# Mutations in a minibinder against a CheX-like protein

The target was the chemotaxis phosphatase CheX-like domain-containing protein from a Planctomycetaceae bacterium.

Target sequence: MTATIQMPAQADVVELINDLLGLDTQAKPAQAAEICSIAEYVDGDGAAVGYMACDLASGCRLGAALTQVPAGRVDEAIKEKAIPDMLAENLGEIFNICVNLVTPEDGTRVVLGRTAHGASSPHYAELKERLDAATKVDIGMEVARYGHCTLIIAG

Starting binder sequence: MSRREELERLREEFEREAERMSPEVANFIRRLLDLMSKLADSDDPRGRRLFRHLLERIQEIMREALEEQ

Backbone model:
Amino acid sequence: MTATIQMPAQADVVELINDLLGLDTQAKPAQAAEICSIAEYVDGDGAAVGYMACDLASGCRLGAALTQVPAGRVDEAIKEKAIPDMLAENLGEIFNICVNLVTPEDGTRVVLGRTAHGASSPHYAELKERLDAATKVDIGMEVARYGHCTLIIAG
Amino acid sequence: MSRREELERLREEFEREAERMSPEVANFIRRLLDLMSKLADSDDPRGRRLFRHLLERIQEIMREALEEQ
Repeated sequence: MTATIQMPAQADVVELINDLLGLDTQAKPAQAAEICSIAEYVDGDGAAVGYMACDLASGCRLGAALTQVPAGRVDEAIKEKAIPDMLAENLGEIFNICVNLVTPEDGTRVVLGRTAHGASSPHYAELKERLDAATKVDIGMEVARYGHCTLIIAG
Repeated sequence: MSRREELERLREEFEREAERMSPEVANFIRRLLDLMSKLADSDDPRGRRLFRHLLERIQEIMREALEEQ
């Protein structure tokens, strides 16, 4: 076994998201859904050490919550089954800051690597295969004004 | 320099440039600065690491926003 990221507790994830968004965020049971967005975490040598992922609705909600994009525009993105570039950029920022949830205390450096949004995007198939092979934890939460979000953390 | 002093200097730098950014980017930076404020007195190593991460990330975001004009 060479997995080196630290798997965070649900409470730690919810607390960081709550503080980052500035919105009341409560732990909830995770909800299974088709993965839309995948982020890779890499060590100092560029080797993949873990992943974070979410479904389309969760990604749109989290991305919109970050800059308080109106919920109606989130609803349209979900209906169209595609995450708009602006929301994907915001979601990427969330993934970036979430490095701090998965960085081991032993000093191993972890940084955000590649991200993929949508099944037809570059790297999605490769990242999805690696995500599917990894050990996963599903973290569910309810974000005020935006709704339920599930983050998958894999290592 | 203390984290409080670093935060104050970063906030002053941000305020000087805020009108040259989109409202959305400026509002996002303000929220990150507020989060940094909660972490400024943290004794927790994760809090200290997050504070440093946010400081560096805000500087990068500002640089990118001003470059794009």

All structures and binding outcomes were computed predictions, untested by experiment.

## Arg57→Phe

With Arg57→Phe in helix 3, the binder was predicted to bind about as before. Arginine had formed a salt bridge with target Glu93. Phenylalanine lay against Glu93 and target Ile97, while binder Phe28 lost touch with Glu93. The new nonpolar contact may have offset the lost charge pair. The starting sequence remained the working design.

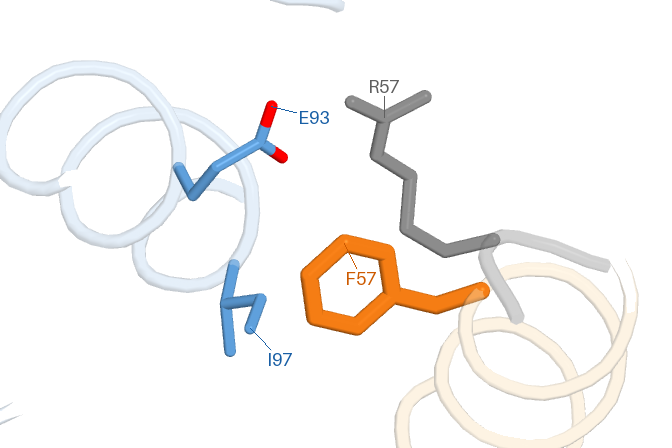
Binder Arg57→Phe, with the old side chain in gray, the new one in orange, and target Glu93 and Ile97 in blue. Here and below, any dashes link polar atoms that lie close in one sampled model; some don't hold up in repeat predictions, and the text doesn't count them.

## Leu54→Arg

After Leu54→Arg in helix 3, the binder was expected to show a large loss in affinity relative to the working design. Leucine had rested against target Ile97, and the mutant could not be placed reliably on the target. A charged group was probably ill suited to this hydrophobic contact. Leu54 was kept.

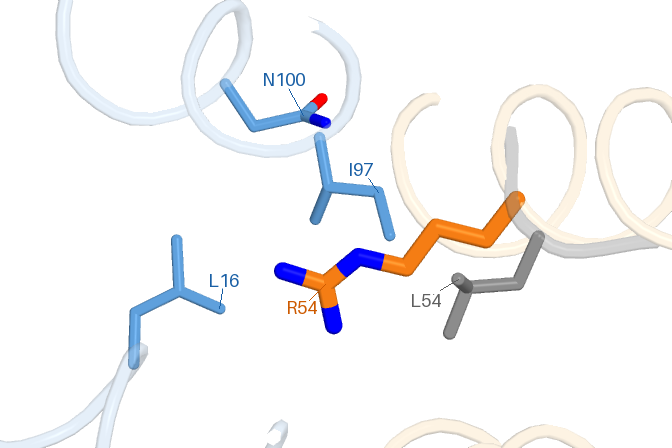
Leu54→Arg laid onto the earlier design's pose, with target Leu16, Ile97 and Asn100.

## Ile61→Met

For Ile61→Met in helix 3, the predicted outcome was essentially unchanged affinity. Both side chains only grazed target Glu93, and neither could complement its charge. Binder Phe28 gained contact with target Leu20, and binder Arg31 a hydrogen bond to that residue's backbone, without evident benefit. The mutation was not adopted.

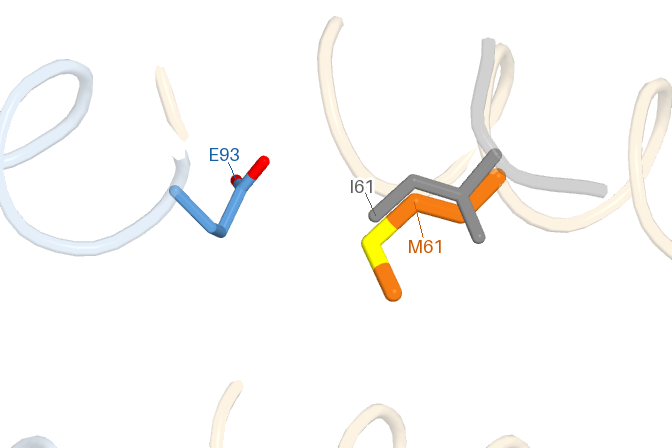
Ile61→Met beside target Glu93.

## Leu54→Gly

With Leu54→Gly, the binder was predicted to bind less readily, and the mutant was set aside. Glycine removed the side chain that had met target Ile97, and no dependable bound arrangement emerged. Together with the arginine mutant, this suggested a need for nonpolar bulk here, although glycine may also have destabilized helix 3.

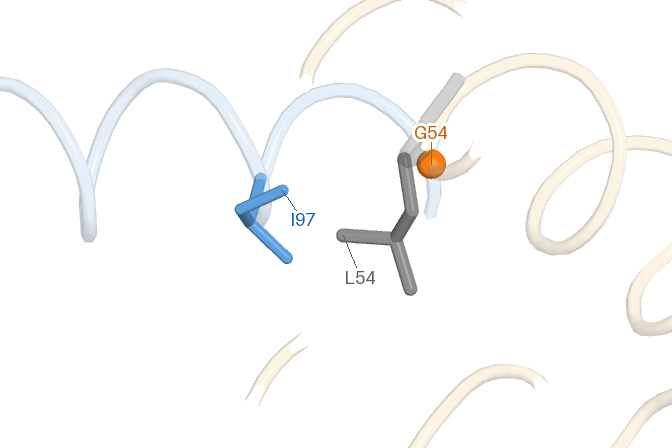
Leu54→Gly beside target Ile97.

## Arg57→Tyr

After Arg57→Tyr, modelled affinity was on a par with the working design, which stayed unchanged. Tyrosine replaced the salt bridge to target Glu93 with a hydrogen bond and lay against target Asn96 and Ile97. Binder Glu56 gained a salt bridge to target Arg109, binder Arg46 lost one to target Asp12, and binder His53 rearranged its contacts. These gains and losses appeared to cancel.

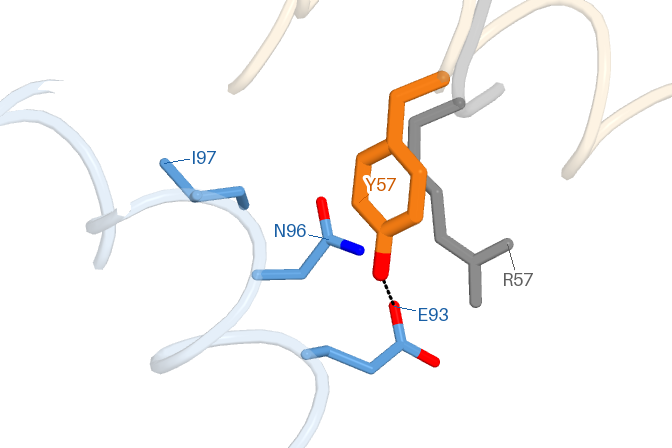
Arg57→Tyr with target Glu93, Asn96 and Ile97.

## Arg31→Glu

For Arg31→Glu in helix 2, the prediction was a loss of affinity. Arginine had hydrogen-bonded to the backbone of target Leu66. The mutant's placement was uncertain, but glutamate can neither donate a hydrogen bond to a backbone carbonyl nor offer much nonpolar surface to the nearby target leucines, which may explain the loss. Arg31 was retained.

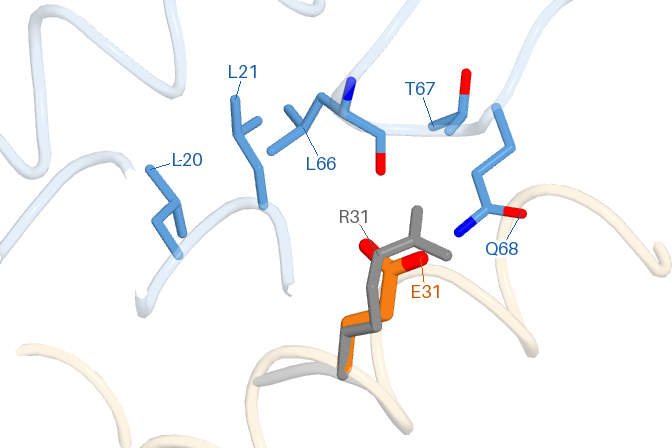
Arg31→Glu laid onto the earlier design's pose, with target Leu20, Leu21, Leu66, Thr67 and Gln68.

## Arg31→Leu

With Arg31→Leu, the binder was predicted to bind much as before. Leucine gave up the backbone hydrogen bond but nestled against target Leu20 and Leu66, plausibly compensating through hydrophobic contact. Among other shifts, binder Lys38 engaged target Asp19 more fully, and a hydrogen bond to target Asn100 passed from binder His53 to the backbone of binder Arg46. The mutation was not carried forward.

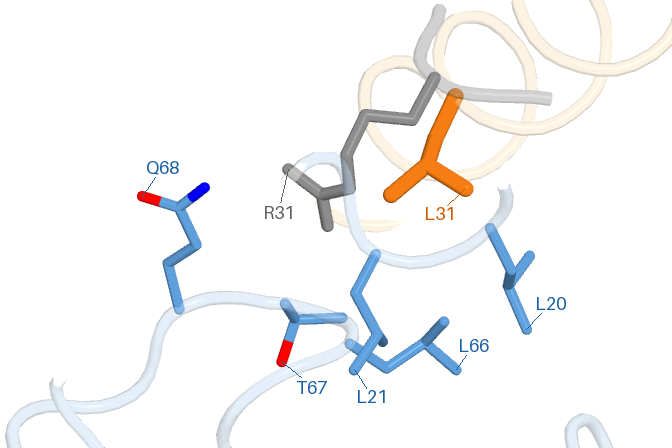
Arg31→Leu with target Leu20, Leu21, Leu66, Thr67 and Gln68.

## Arg57→Met

After Arg57→Met, the binder was expected to roughly match the working design in affinity. Like phenylalanine, methionine touched target Glu93 and Ile97 at the cost of the salt bridge, apparently another even trade. Binder His53 gained contact with target Asn100 and lost its hydrogen bond to target Asn96. Arginine stayed in place.

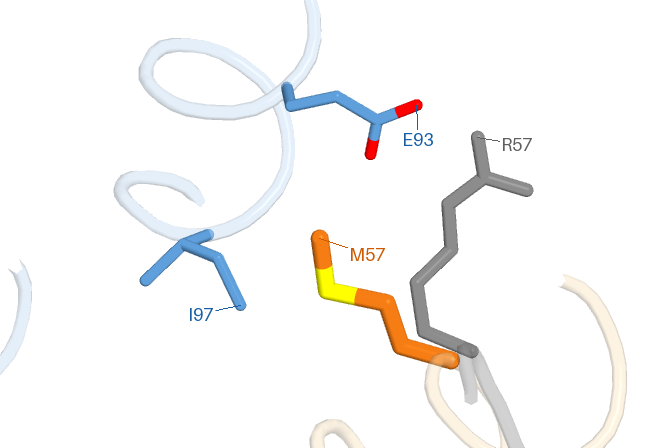
Arg57→Met with target Glu93 and Ile97.

## Ile61→Lys

For Ile61→Lys, the predicted outcome was a gain of affinity. Where isoleucine had only brushed target Glu93, lysine lay alongside it and formed a salt bridge. Since methionine had made no difference, the positive charge probably mattered more than length. Binder Arg57 kept its own bridge to Glu93 but no longer pressed against it, and binder Glu24 met target Thr67. Lys61 entered the working design.

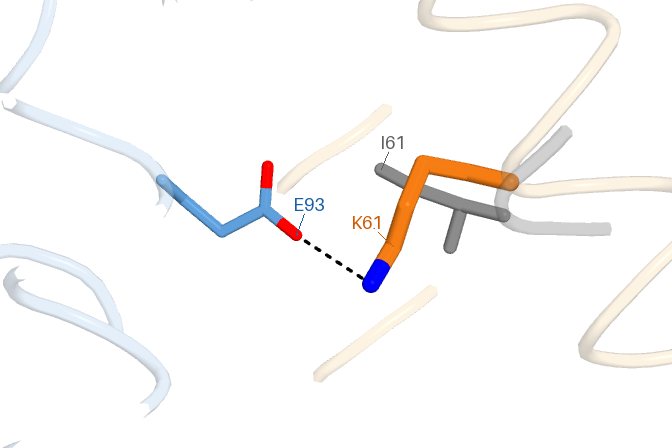
Ile61→Lys beside target Glu93.

## Arg57→Phe with Lys61 present

With Arg57→Phe added to the new working design, the binder was predicted to bind more readily. The ring exchanged arginine's salt bridge for contact across target Glu93, Asn96 and Ile97. Binder Leu32 also reached Ile97, and binder Arg31 gained a hydrogen bond to the backbone of target Leu20. The same mutation had earlier been neutral, suggesting that Lys61 now satisfied the charge of Glu93 and freed position 57 for packing. Phe57 was carried forward.

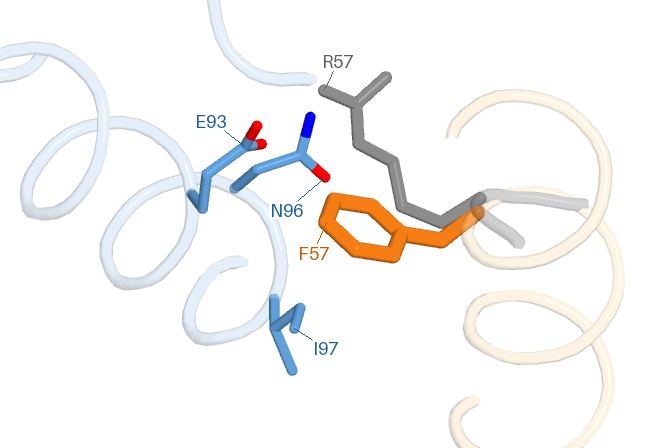
Arg57→Phe with target Glu93, Asn96 and Ile97.

## Phe57→His

After Phe57→His, modelled affinity fell far below that of the working design. Histidine hydrogen-bonded to target Glu93 and still touched target Ile97, but no longer lay across Glu93 and target Asn96. A hydrogen bond from the smaller, more polar ring apparently could not replace that broad coverage. The mutant was discarded.

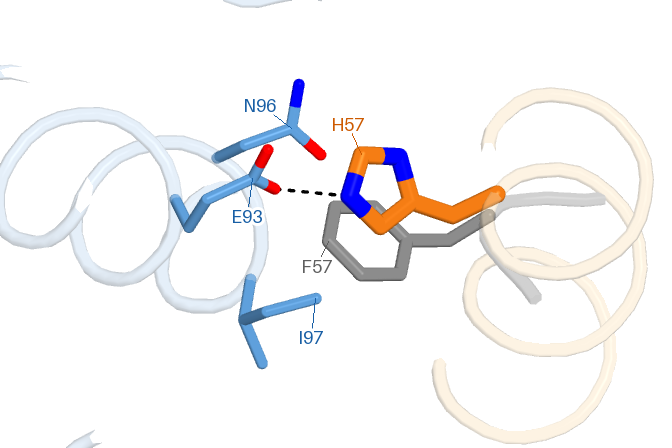
Phe57→His with target Glu93, Asn96 and Ile97.

## Phe57→Glu

For Phe57→Glu, the prediction was a large loss of affinity. Glutamate hydrogen-bonded to target Asn96, but gave up the ring's packing and brought a negative charge close to target Glu93. Binder Leu32 also parted from target Ile97. Repulsion and lost hydrophobic contact probably both contributed, and Phe57 was kept.

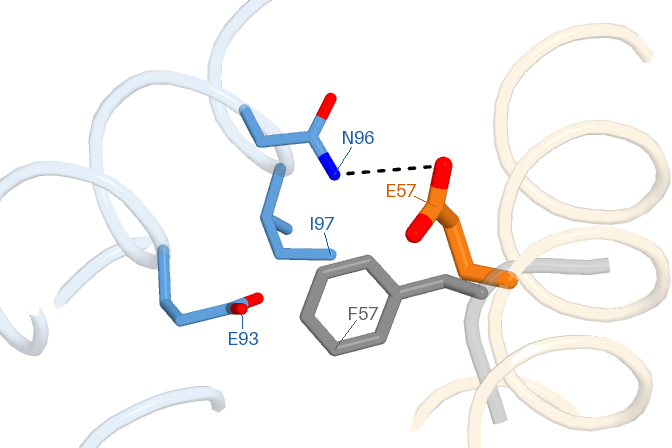
Phe57→Glu with target Glu93, Asn96 and Ile97.

## Arg31→Met

With Arg31→Met, the binder was predicted to bind far less readily. Methionine preserved contact with target Leu21 but lost arginine's hydrogen bonds to the backbone of target Leu20 and Leu66. Leucine had been tolerated without such bonds, perhaps because it rested against both of those residues, or because that earlier design depended less on Arg31. Arginine was retained.

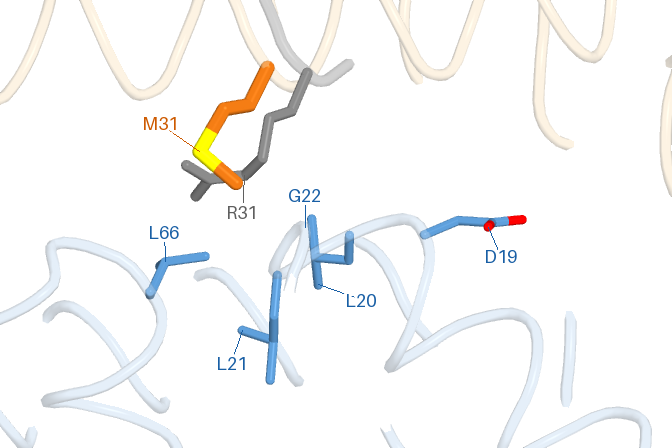
Arg31→Met with target Asp19, Leu20, Leu21, Gly22 and Leu66.

## Leu50→Ile

After Leu50→Ile in helix 3, expected affinity was about level with the working design. Both isomers touched target Asn100, so moving the branch point reached nothing new. Contacts of binder Leu32 with target Ile97 and binder His53 with target Val99 disappeared at no clear cost. The mutation was not adopted.

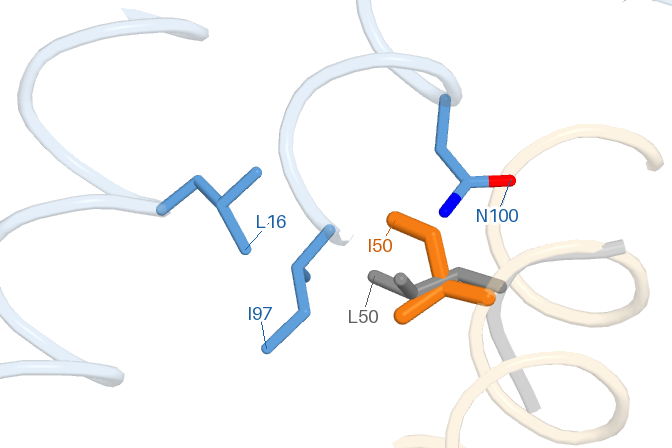
Leu50→Ile with target Leu16, Ile97 and Asn100.

## Phe57→Leu

For Phe57→Leu, the predicted outcome was a loss of affinity. Leucine held on to target Ile97 but not target Glu93 or Asn96, and binder Leu32 and His53 lost contact with target Ile97 and Val99, respectively. The loss was milder than with histidine or glutamate, suggesting that hydrophobicity supplied part of phenylalanine's benefit and its broad ring added more. Phe57 remained.

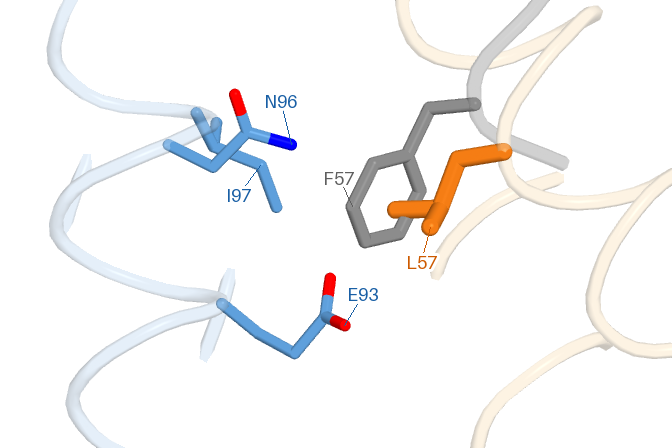
Phe57→Leu with target Glu93, Asn96 and Ile97.

## Glu24→Ala

With Glu24→Ala in helix 2, the binder was predicted to bind more readily. Both residues touched target Thr67, so the contacts did not explain the gain. One possibility was that alanine avoided the cost of stripping water from a carboxylate with no charged partner on the target. Ala24 joined the working design.

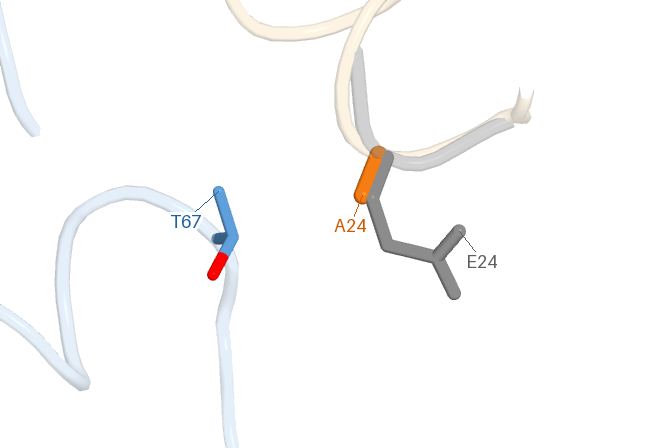
Glu24→Ala beside target Thr67.

## Leu50→Phe

After Leu50→Phe, the binder was expected to gain affinity over the working design. Phenylalanine kept the contact with target Asn100 and extended to target Leu16 and Ile97, probably covering hydrophobic surface beyond the reach of leucine or isoleucine. Binder Phe28, Pro45 and Arg46 gained contact with target Leu20, Asp106 and Asn100, respectively, while binder Arg49 left target Thr103. Phe50 was carried forward.

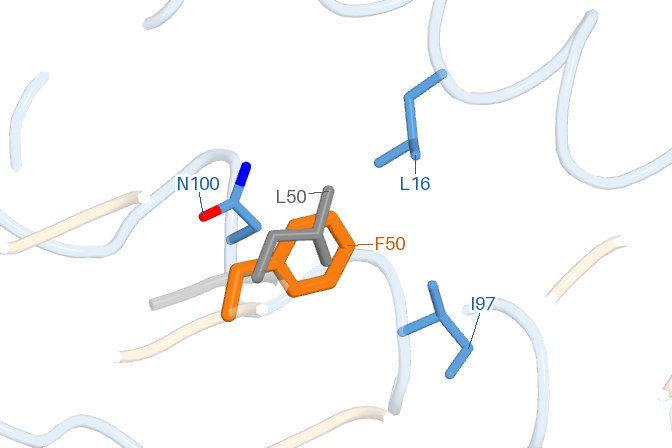
Leu50→Phe with target Leu16, Ile97 and Asn100.

## Phe51→Ala

For Phe51→Ala in helix 3, the prediction was a loss of affinity. Neither residue touched the target consistently, yet binder Pro45 lost contact with target Asp106, and binder Arg46 no longer rested on target Asn100 and Thr103. New salt bridges from binder Lys38 and Glu56 to target Glu15 and Arg109, respectively, did not compensate. Phe51 may have supported the binder's own fold, and it was kept.

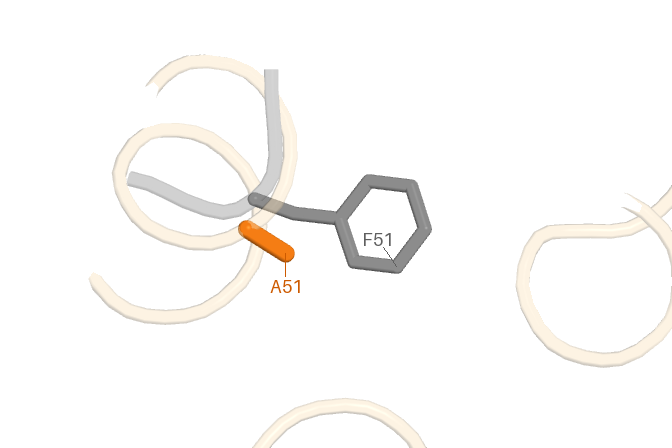
Phe51→Ala, with no target residue near enough to be drawn.

## The final design

The best design combined Glu24→Ala, Leu50→Phe, Arg57→Phe and Ile61→Lys. It was predicted to bind far better than the starting sequence, with a confidently modelled interface.

Final binder sequence: MSRREELERLREEFEREAERMSPAVANFIRRLLDLMSKLADSDDPRGRRFFRHLLEFIQEKMREALEEQ

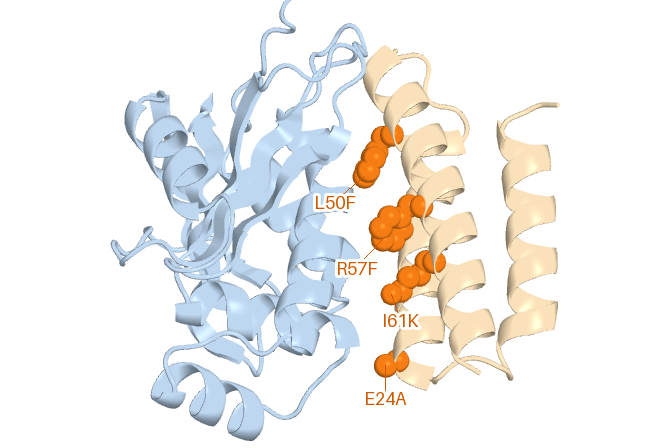
The final complex, with the target in pale blue, the binder in pale orange and the mutated side chains as orange spheres.

## What the target wanted from a binder

The predictions favored hydrophobic coverage of target Ile97 and its surroundings, supplied by binder Leu32, Phe50, Leu54 and Phe57. Phenylalanine outperformed leucine at positions 50 and 57, although at 57 it surpassed arginine only once binder Lys61 paired with target Glu93. On helix 2, they favored alanine over glutamate at 24, and arginine at 31 for hydrogen bonds to the backbone of target Leu20 and Leu66.

Other modelled contacts were not tested by mutation. These included binder Phe28 against the same two leucines, hydrogen bonds from binder His53 to target Asn96, and salt bridges from binder Lys38 and Arg46 to target Asp19 and Glu105, respectively.

The predictions disfavored arginine or glycine at binder position 54, glutamate or methionine at 31, and histidine, glutamate or, less severely, leucine in place of Phe57. They also argued against trimming Phe51 to alanine, even though it made no lasting contact with the target.